Side-chain substitutions in a minibinder against a DUF4440 domain-containing protein

An arginine on one helix of the target, a DUF4440 domain-containing protein from Actinomycetota, hydrogen-bonds to the backbone of the binder's C-terminal tail beside a pocket of mostly nonpolar residues. The binder is an 88-residue miniprotein of three helices. All structures and binding effects described here are predicted by computation, not measured in a laboratory.

Target sequence: MSEKQIIIDSLKSMYKAFEDRDRQKFDLFLDETVTTWESPLPTLLLNKGELDSYRDGRDASGSRPDEVSLSISEEVVTVLDDVAIARYIFTVEVPNTESVLNRVTDVLTKSDDNWKIIHHHCERMN

Starting binder sequence: NEIEEELDAFFARAVNVFEFIFEQADPDSREEVMEMFFLILQLYIELRRKLKENEDDDDEEDEEEIEELFEKFKRAFQRFIITFLIFA

Predicted structure:
């Protein structure tokens, strides 16, 4: 299995973990230094700790969808030694509601035979 | 009664979600956050009005309208939260 396919499968597993409400499993794919940059936020979330704080607030507010399907498509993965850039369309769906489509760029590093995200950039398309 | 309880629970949640998202949002995004929340608020107000009317006048067409409006309210709420869903 190519490194590109390994990365794609890892990303799919990560998003499946969100669907399964398994934040611990989701976070296995994240580096402690991960930065997060998404459309509604004014600035970067600078590391895992800031992402944790944001997600804790989100969950306490009730903004996690009750039932959600997450999928990726149109993946383009570039691998250079132990660094990779994965670009893809990220689709968020809930029953009977128009899908939300996003352009994602993930930068990953390989450490101890595991690919982990060090940067996540997400831009809503619609 | 059960519809009213579910409606009020969804709306209380929508208010909490709005406060969280709005406080976190950059200035440009705040207009969209407000617009989406105002749709939810408008649907809630209309639902409460129709539920009050149906209580007084138990009309079958009103009940069907209430069910359609409640589904629209739930869809607007779900659209709101997935629009601003940040990296799980």
């Amino acid at each position: 299995m190519s490194e590109k396919q390994i990365i794609i499968d890892s990303l799919k597993s990560m998003y499946k973990a969100f669907e399964d409400r398994d934040r611990q499993k989701f976070d296995l794919f994240l580096d402690e230094t991960v930065t997060t940059w998404e459309s509604p936020l004014p600035t970067l979330l600078l590391n895992k700790g800031e992402l944790d704080s944001y997600r804790d607030g989100r969950d306490a507010s009730g903004s996690r969808p009750d039932e959600v399907s997450l999928s990726i498509s149109e993946e383009v993965v570039t691998v250079l030694d132990d660094v990779a850039i994965a670009r893809y369309i990220f689709t968020v769906e809930v029953p009977n509601t128009e899908s939300v489509l996003n352009r994602v760029t993930d930068v990953l590093t390989k450490s101890d035979d595991n690919w982990k995200i060090i940067h996540h950039h997400c831009e809503r398309m619609n | 009664n059960e519809i009213e309880e579910e409606l009020d629970a969804f709306f209380a949640r929508a208010v909490n979600v709005f406060e969280f998202i709005f406080e976190q949002a950059d200035p440009d995004s705040r207009e969209e956050v407000m617009e989406m929340f105002f749709l939810i608020l408008q649907l809630y107000i209309e639902l409460r009005r129709k539920l009050k009317e149906n209580e007084d006048d138990d009309d079958e067409e009103d009940e069907e309208e209430i069910e359609e409006l409640f589904e629209k309210f739930k869809r607007a709420f779900q659209r709101f939260i997935i629009t601003f869903l940040i990296f799980a």

Every substitution is made in the binder, and each variant is compared with the current lead, initially the starting design.

The first variant changes alanine 25 to glutamate, glutamate 32 to alanine and isoleucine 82 to threonine, and is expected to be a far weaker binder. No reliable pose emerges. In the lead, loop residue Ala25 grazes target Pro40 and Pro42, Glu32 on helix 2 forms a salt bridge with target Arg124, and Ile82 on helix 3 rests against target Pro65, Val92, Val94 and Val100. Losing the charge pair or making the nonpolar contact more polar could each be costly.

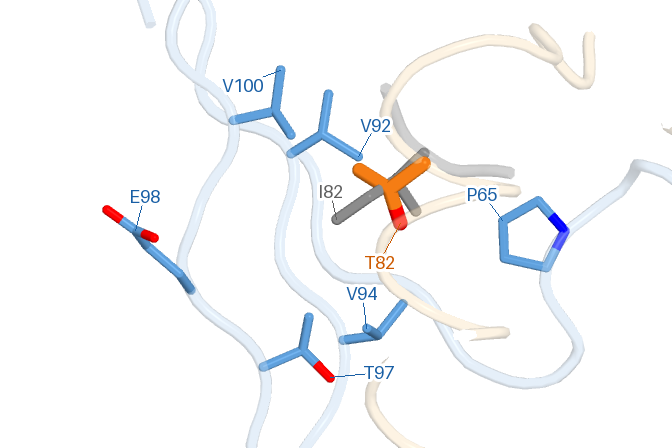
Isoleucine 82 (gray) to threonine (orange), laid onto the lead's pose, with target Pro65, Val92, Val94 and Val100 (blue). Only one of the repeated predictions is pictured each time, with dashes for its possible hydrogen bonds; the text goes by what most predictions agree on, which may be fewer bonds.

Changing serine 29 to tyrosine, arginine 79 to methionine and isoleucine 82 to methionine is disfavored by the calculation. The binder's placement becomes uncertain. Tyrosine may crowd target Pro40, which Ser29 meets from helix 2, and methionine cannot reproduce the hydrogen bonds from Arg79, on helix 3, to the backbone of target Glu98 and Ser99.

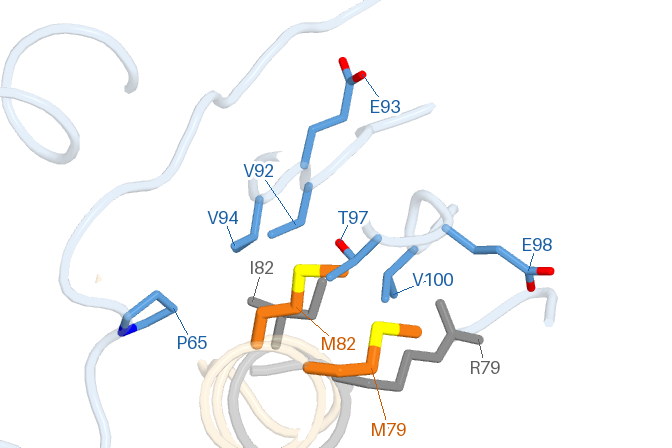
Isoleucine 82 and arginine 79 to methionine, with target Val92, Val94, Thr97 and Glu98.

Serine 29 to alanine with isoleucine 82 to methionine is inferior by the score. Ala29 only brushes target Pro40, while Met82 keeps the target valines but trades Pro65 for Glu93 and Thr97. A long, flexible chain may fit this patch less well than a branched one.

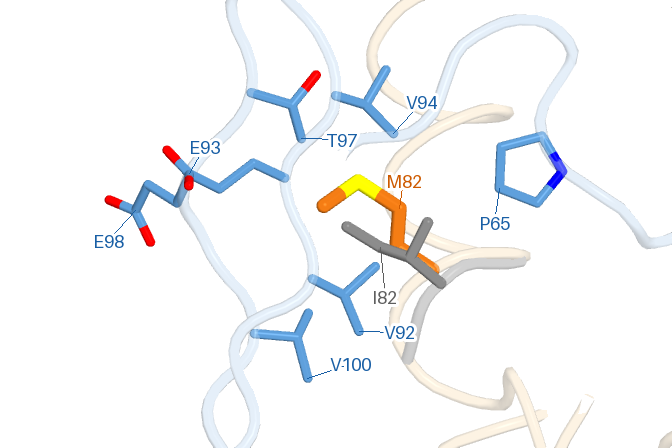
Isoleucine 82 to methionine, with target Pro65, Val92, Glu93, Val94 and Thr97.

With glutamate 32 to serine and glutamine 78 to leucine, the modelled interface deteriorates sharply. The complex has no dependable pose. Serine cannot form the salt bridge to target Arg124, a plausible cause, although the helix 3 contact between Gln78 and target Val94 is also at stake.

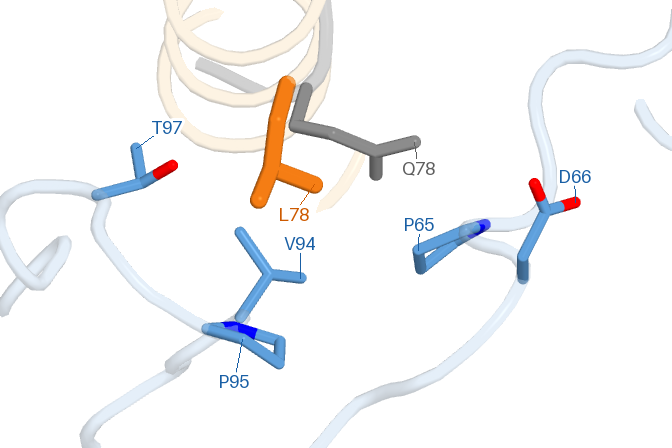
Glutamine 78 to leucine, laid onto the lead's pose, with target Pro65, Asp66 and Val94.

The combination of aspartate 26 to phenylalanine, isoleucine 82 to glycine and alanine 88 to methionine is expected to reduce affinity. The new loop phenylalanine keeps the backbone hydrogen bond to target Pro40 and adds Leu41, and terminal Met88 reaches target Leu51 and His120. Gly82, however, leaves the target valines nearly uncovered, which may outweigh those gains.

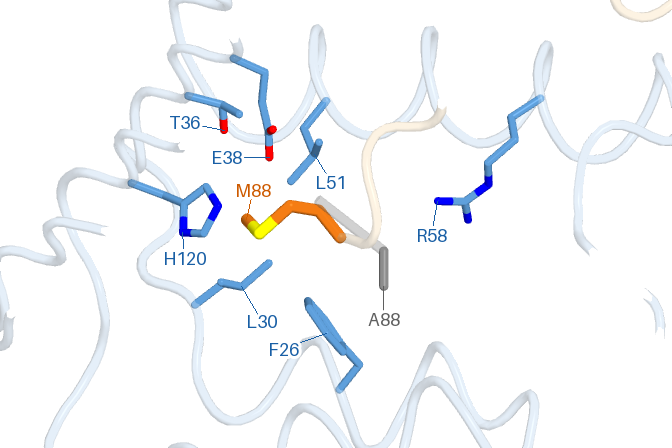
Alanine 88 to methionine, with target Phe26, Leu51, Arg58 and His120.

Pairing aspartate 26 to phenylalanine with arginine 75 to histidine gives a variant expected to be a weaker binder. Position 26 still meets target Pro40 and Pro42, and His75 on helix 3 adds target Thr97 to the existing Asn96 contact. Binder Phe84 slips off target Pro40, but the contacts offer little other explanation.

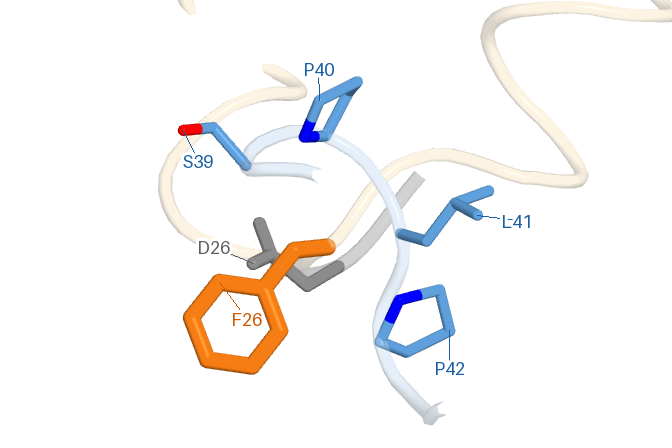
Aspartate 26 to phenylalanine, with target Ser39, Pro40, Leu41 and Pro42.

Phenylalanine 10 to lysine and arginine 79 to phenylalanine are together disfavored by the calculation. On helix 1, position 10 loses a marginal contact with target Asp66. Phe79 lies against target Thr97, Glu98 and Val100 without the arginine's hydrogen bonds. Either that loss or a disturbance of the binder's own packing by Lys10 could be responsible.

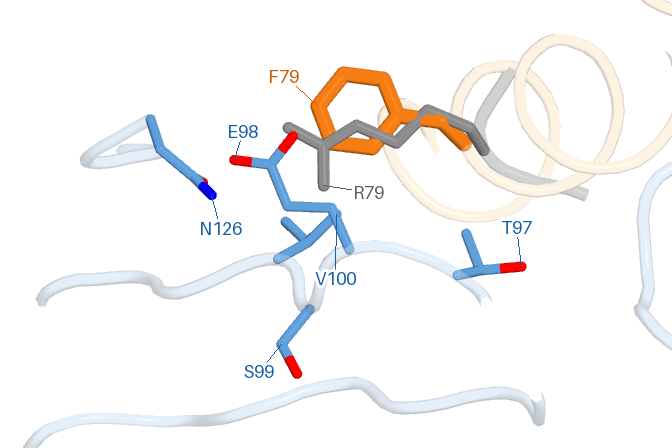
Arginine 79 to phenylalanine, with target Thr97, Glu98, Ser99 and Val100.

Arginine 75 to glutamate, arginine 79 to tyrosine and isoleucine 82 to valine leave predicted affinity essentially unchanged, and the lead is retained. Tyr79 also lacks the arginine's hydrogen bonds, and Val82 no longer reaches target Val100. New hydrogen bonds, from Glu75 to target Asn96 and from Gln78 to target Asp66, may compensate.

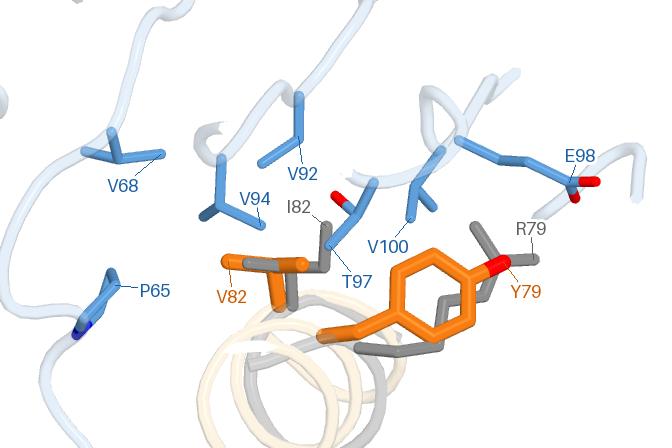
Isoleucine 82 to valine and arginine 79 to tyrosine, with target Pro65, Val92, Val94, Thr97 and Val100.

A variant with valine 17 to isoleucine and phenylalanine 87 to glutamine is far inferior by the score. It cannot be placed with confidence. In the lead, Val17 on helix 1 touches target Gly62 and Ser63, while tail residue Phe87 fills the pocket of target Met14, Phe26, Leu30, Thr36, Leu51 and His120. A polar amide probably replaces that ring poorly.

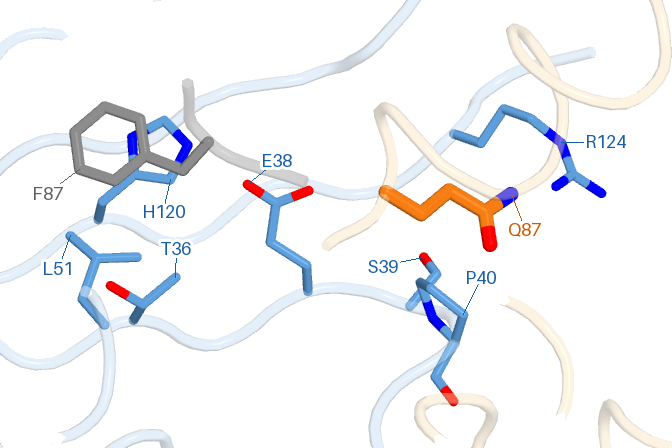
Phenylalanine 87 to glutamine, laid onto the lead's pose, with target Thr36, Glu38, Leu51 and His120.

Alanine 25 to leucine, glutamate 32 to aspartate and isoleucine 86 to phenylalanine are expected to reduce affinity greatly. The pose is again unresolved. In the lead's tail, Ile86 fits among target Glu38, Pro40, Leu41 and Tyr54, where a ring may be too bulky, and the shorter aspartate may struggle to reach target Arg124.

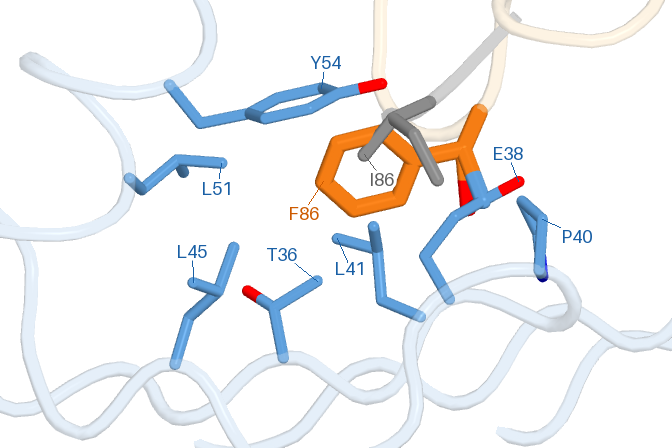
Isoleucine 86 to phenylalanine, with target Glu38, Pro40, Leu41 and Tyr54.

With glutamine 24 to arginine and isoleucine 86 to valine, the design is expected to be a stronger binder and becomes the current lead. Arg24, at the end of helix 1, lies against target Tyr54 as the glutamine did. Val86 gives up target Pro40 but keeps Glu38, Leu41 and Tyr54, and neighboring binder Leu85 now meets target Arg58. The smaller branched residue may let the tail settle better, though the two substitutions are not separated.

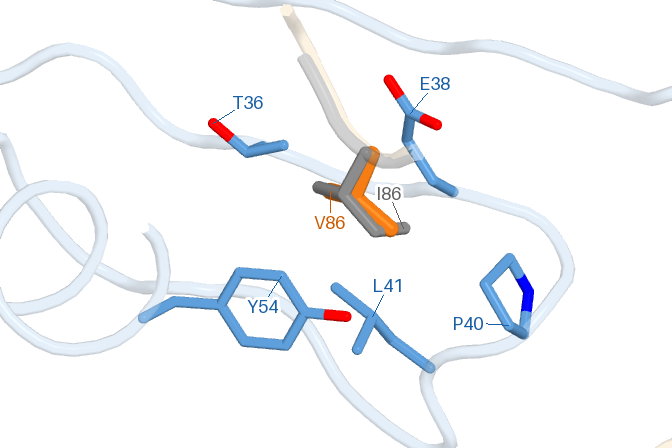
Isoleucine 86 to valine, with target Glu38, Pro40, Leu41 and Tyr54.

Threonine 83 to tyrosine with alanine 88 to tryptophan is strongly disfavored by the calculation. No trustworthy pose is found. In the lead, Thr83 on helix 3 touches target Arg124 and Ala88 touches target Phe18 and Phe26. Either large ring might exceed the available room.

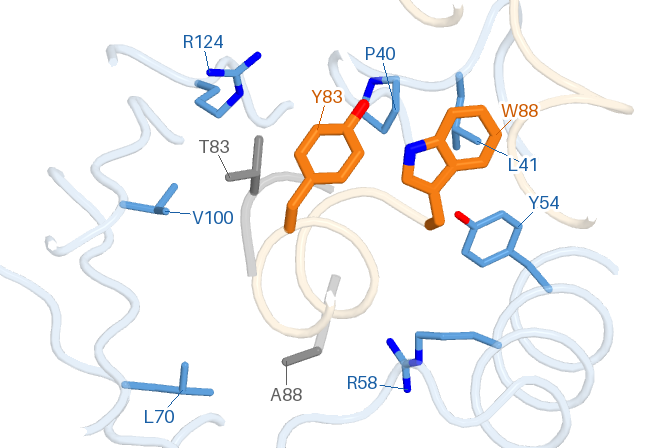
Alanine 88 to tryptophan and threonine 83 to tyrosine, laid onto the lead's pose, with target Tyr54, Arg58 and Arg124.

After arginine 24 to glutamine and isoleucine 81 to threonine, the modelled interface deteriorates. Gln24 still meets target Tyr54, but Thr81 on helix 3 loses target Pro65 while keeping Ser63, and binder Leu85 parts from target Arg58. Reduced nonpolar packing on the proline is one possible cause, and the reversion at position 24 is another.

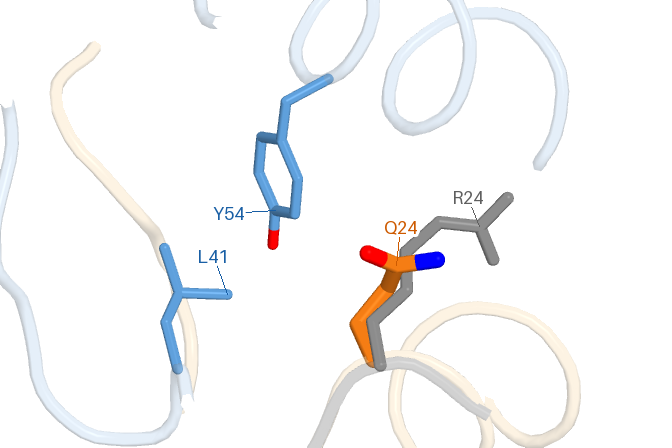
Arginine 24 to glutamine, with target Leu41 and Tyr54.

Changing phenylalanine 20 to lysine and phenylalanine 87 to arginine is expected to give a much weaker binder. Its position on the target is undetermined. In the lead, Phe20 on helix 1 covers target Tyr54, Gly57, Arg58 and Ser61. Both substitutions put a charge in place of a packed ring, and burying either charge is likely to be expensive.

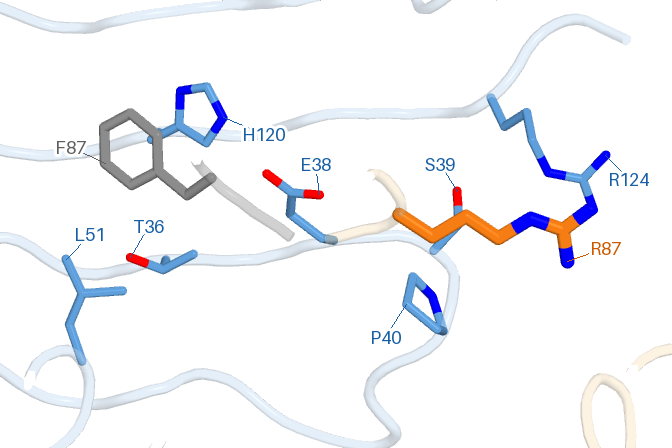
Phenylalanine 87 to arginine, laid onto the lead's pose, with target Thr36, Glu38, Leu51 and His120.

Lysine 52 to glutamate, arginine 79 to threonine and alanine 88 to phenylalanine are expected to enhance affinity, and all three are carried forward. Phe88 contacts target Met14, Phe26, Leu30, Leu51, Ile117 and His120, largely the pocket first held by binder Phe87, which now meets target Phe18. The Val86 backbone gains a hydrogen bond to target Tyr54. Glu52 on helix 2 makes no lasting target contact, Thr79 only skims target Thr97, and Ile82 loses target Pro65. Fuller aromatic packing by the tail is therefore the likeliest explanation, though it is not tested alone.

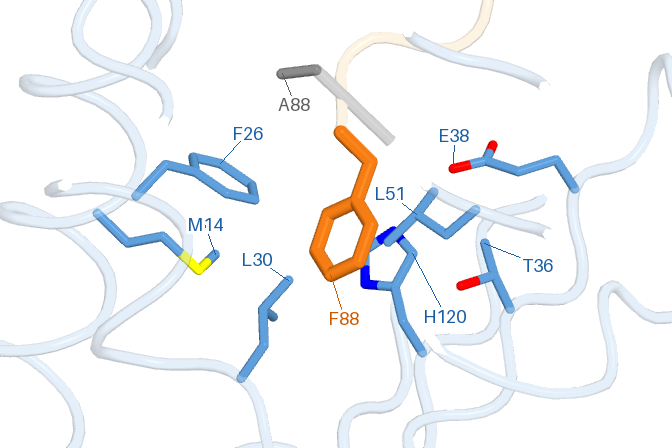
Alanine 88 to phenylalanine, with target Met14, Phe26, Leu30, Leu51 and His120.

Phenylalanine 20 to tyrosine with phenylalanine 84 to leucine is far inferior by the score. Tyr20 keeps the ring's contacts and adds hydrogen bonds to the backbone of target Tyr54 and Arg58. Position 84, at the end of helix 3, has only glancing target contact before and after. These contacts do not explain so large a decline.

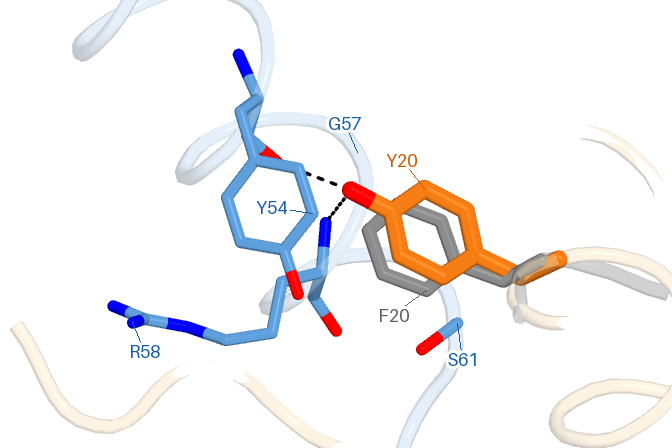
Phenylalanine 20 to tyrosine, with target Tyr54, Gly57, Arg58 and Ser61.

With alanine 25 to tyrosine, valine 86 to leucine and phenylalanine 88 to tyrosine, the modelled interface deteriorates severely. Tyr25 packs against target Pro40, Leu41 and Tyr54 and hydrogen-bonds to the last, but binder Arg24 loses its contact there. Leu86 loses target Leu41, Tyr88 loses target Ile117, and the salt bridge from binder Arg13 to target Asp66 disappears. Crowding near target Tyr54 and a hydroxyl in the nonpolar pocket may both contribute.

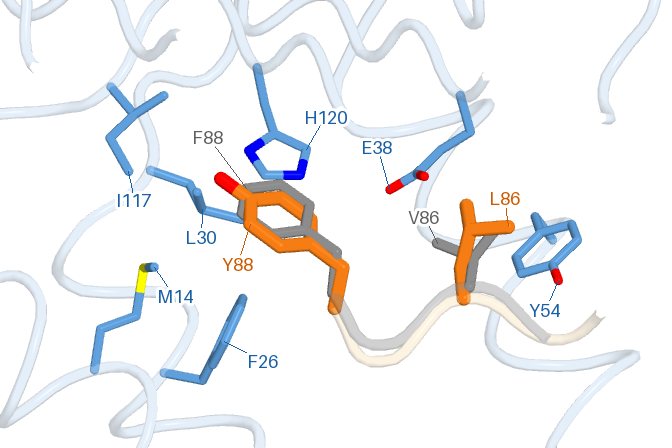
Phenylalanine 88 to tyrosine and valine 86 to leucine, with target Met14, Phe26, Glu38, Tyr54 and Ile117.

Valine 17 to serine and serine 29 to asparagine are together favored by the calculation, giving a new lead. Ser17 stays against target Ser63 and now hydrogen-bonds to it. Asn29 bonds to the backbone of target Ser39, which the shorter serine hardly reached, and binder Asn16 regains target Ser61. Both substitutions appear to supply partners for polar groups outside the pocket.

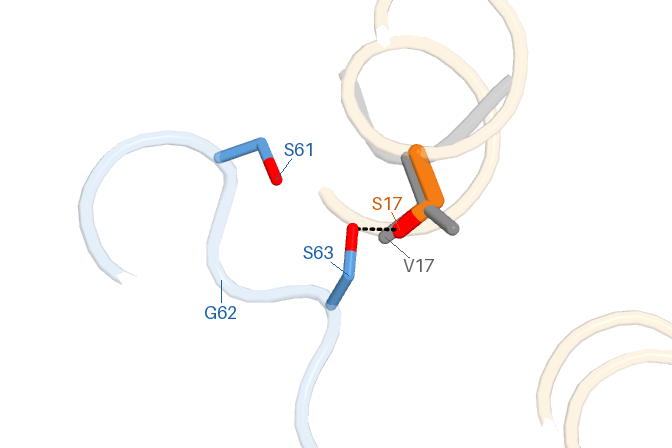
Valine 17 to serine, with target Ser61, Gly62 and Ser63.

Leucine 85 to tryptophan with phenylalanine 88 to tyrosine is expected to reduce affinity. Trp85 adds target Phe18 and Arg64 and hydrogen-bonds to target Ser63, but binder Ser17 and Ile81 both lose that serine, suggesting that the large ring displaces them. Tyr88 loses target Met14 and Ile117, again consistent with a hydroxyl fitting the pocket poorly.

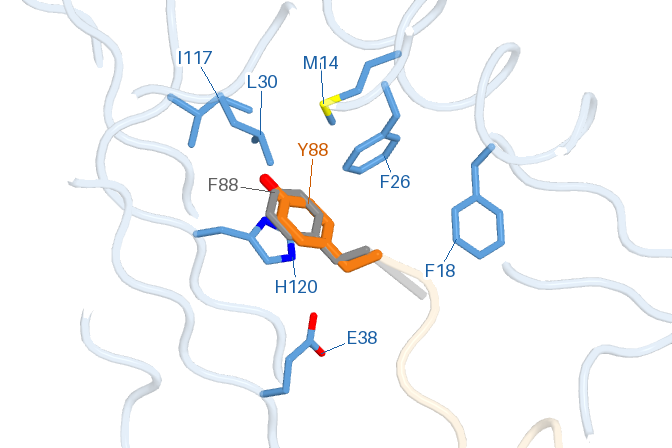
Phenylalanine 88 to tyrosine, with target Met14, Phe26, Leu30, Ile117 and His120.

The best design overall is thus the lead carrying Ser17, Arg24, Asn29, Glu52, Thr79, Val86 and Phe88. Its interface is confidently modelled, and it is expected to be a far stronger binder than the starting design.

Final binder sequence: NEIEEELDAFFARAVNSFEFIFERADPDNREEVMEMFFLILQLYIELRRKLEENEDDDDEEDEEEIEELFEKFKRAFQTFIITFLVFF

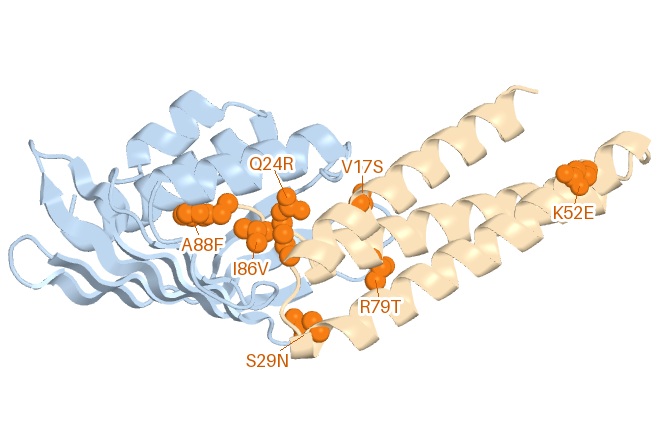
The final complex, with the target pale blue, the binder pale orange and the side chains that differ from the start as orange spheres.

Against this target, the predictions favor a nonpolar tail ending in two phenylalanines. Phe88 fills the pocket around target Met14, Leu30 and Ile117, while Phe87 lies against target Phe18, Pro65, Val68, Leu70, Phe90 and Val92. A compact valine suits position 86, whose backbone bonds to target Tyr54 and Arg58. The favored designs also keep Phe20 against the target helix bearing those residues, and branched nonpolar side chains at 81 and 82 against target Pro65 and the nearby valines. Around this core they favor polar residues with specific target partners: Arg13 with Asp66, Ser17 with Ser63, Asn29 with the Ser39 backbone and Glu32 with Arg124. Arginine at 79 appears dispensable.

The predictions disfavor variants with polar or charged residues at 87, tyrosine or tryptophan at 88, leucine or phenylalanine at 86, tryptophan at 85, glycine, threonine or methionine at 82, larger residues at 25, or replacements for Phe20 and Glu32. Because every variant combines substitutions, each of these positional preferences remains an inference.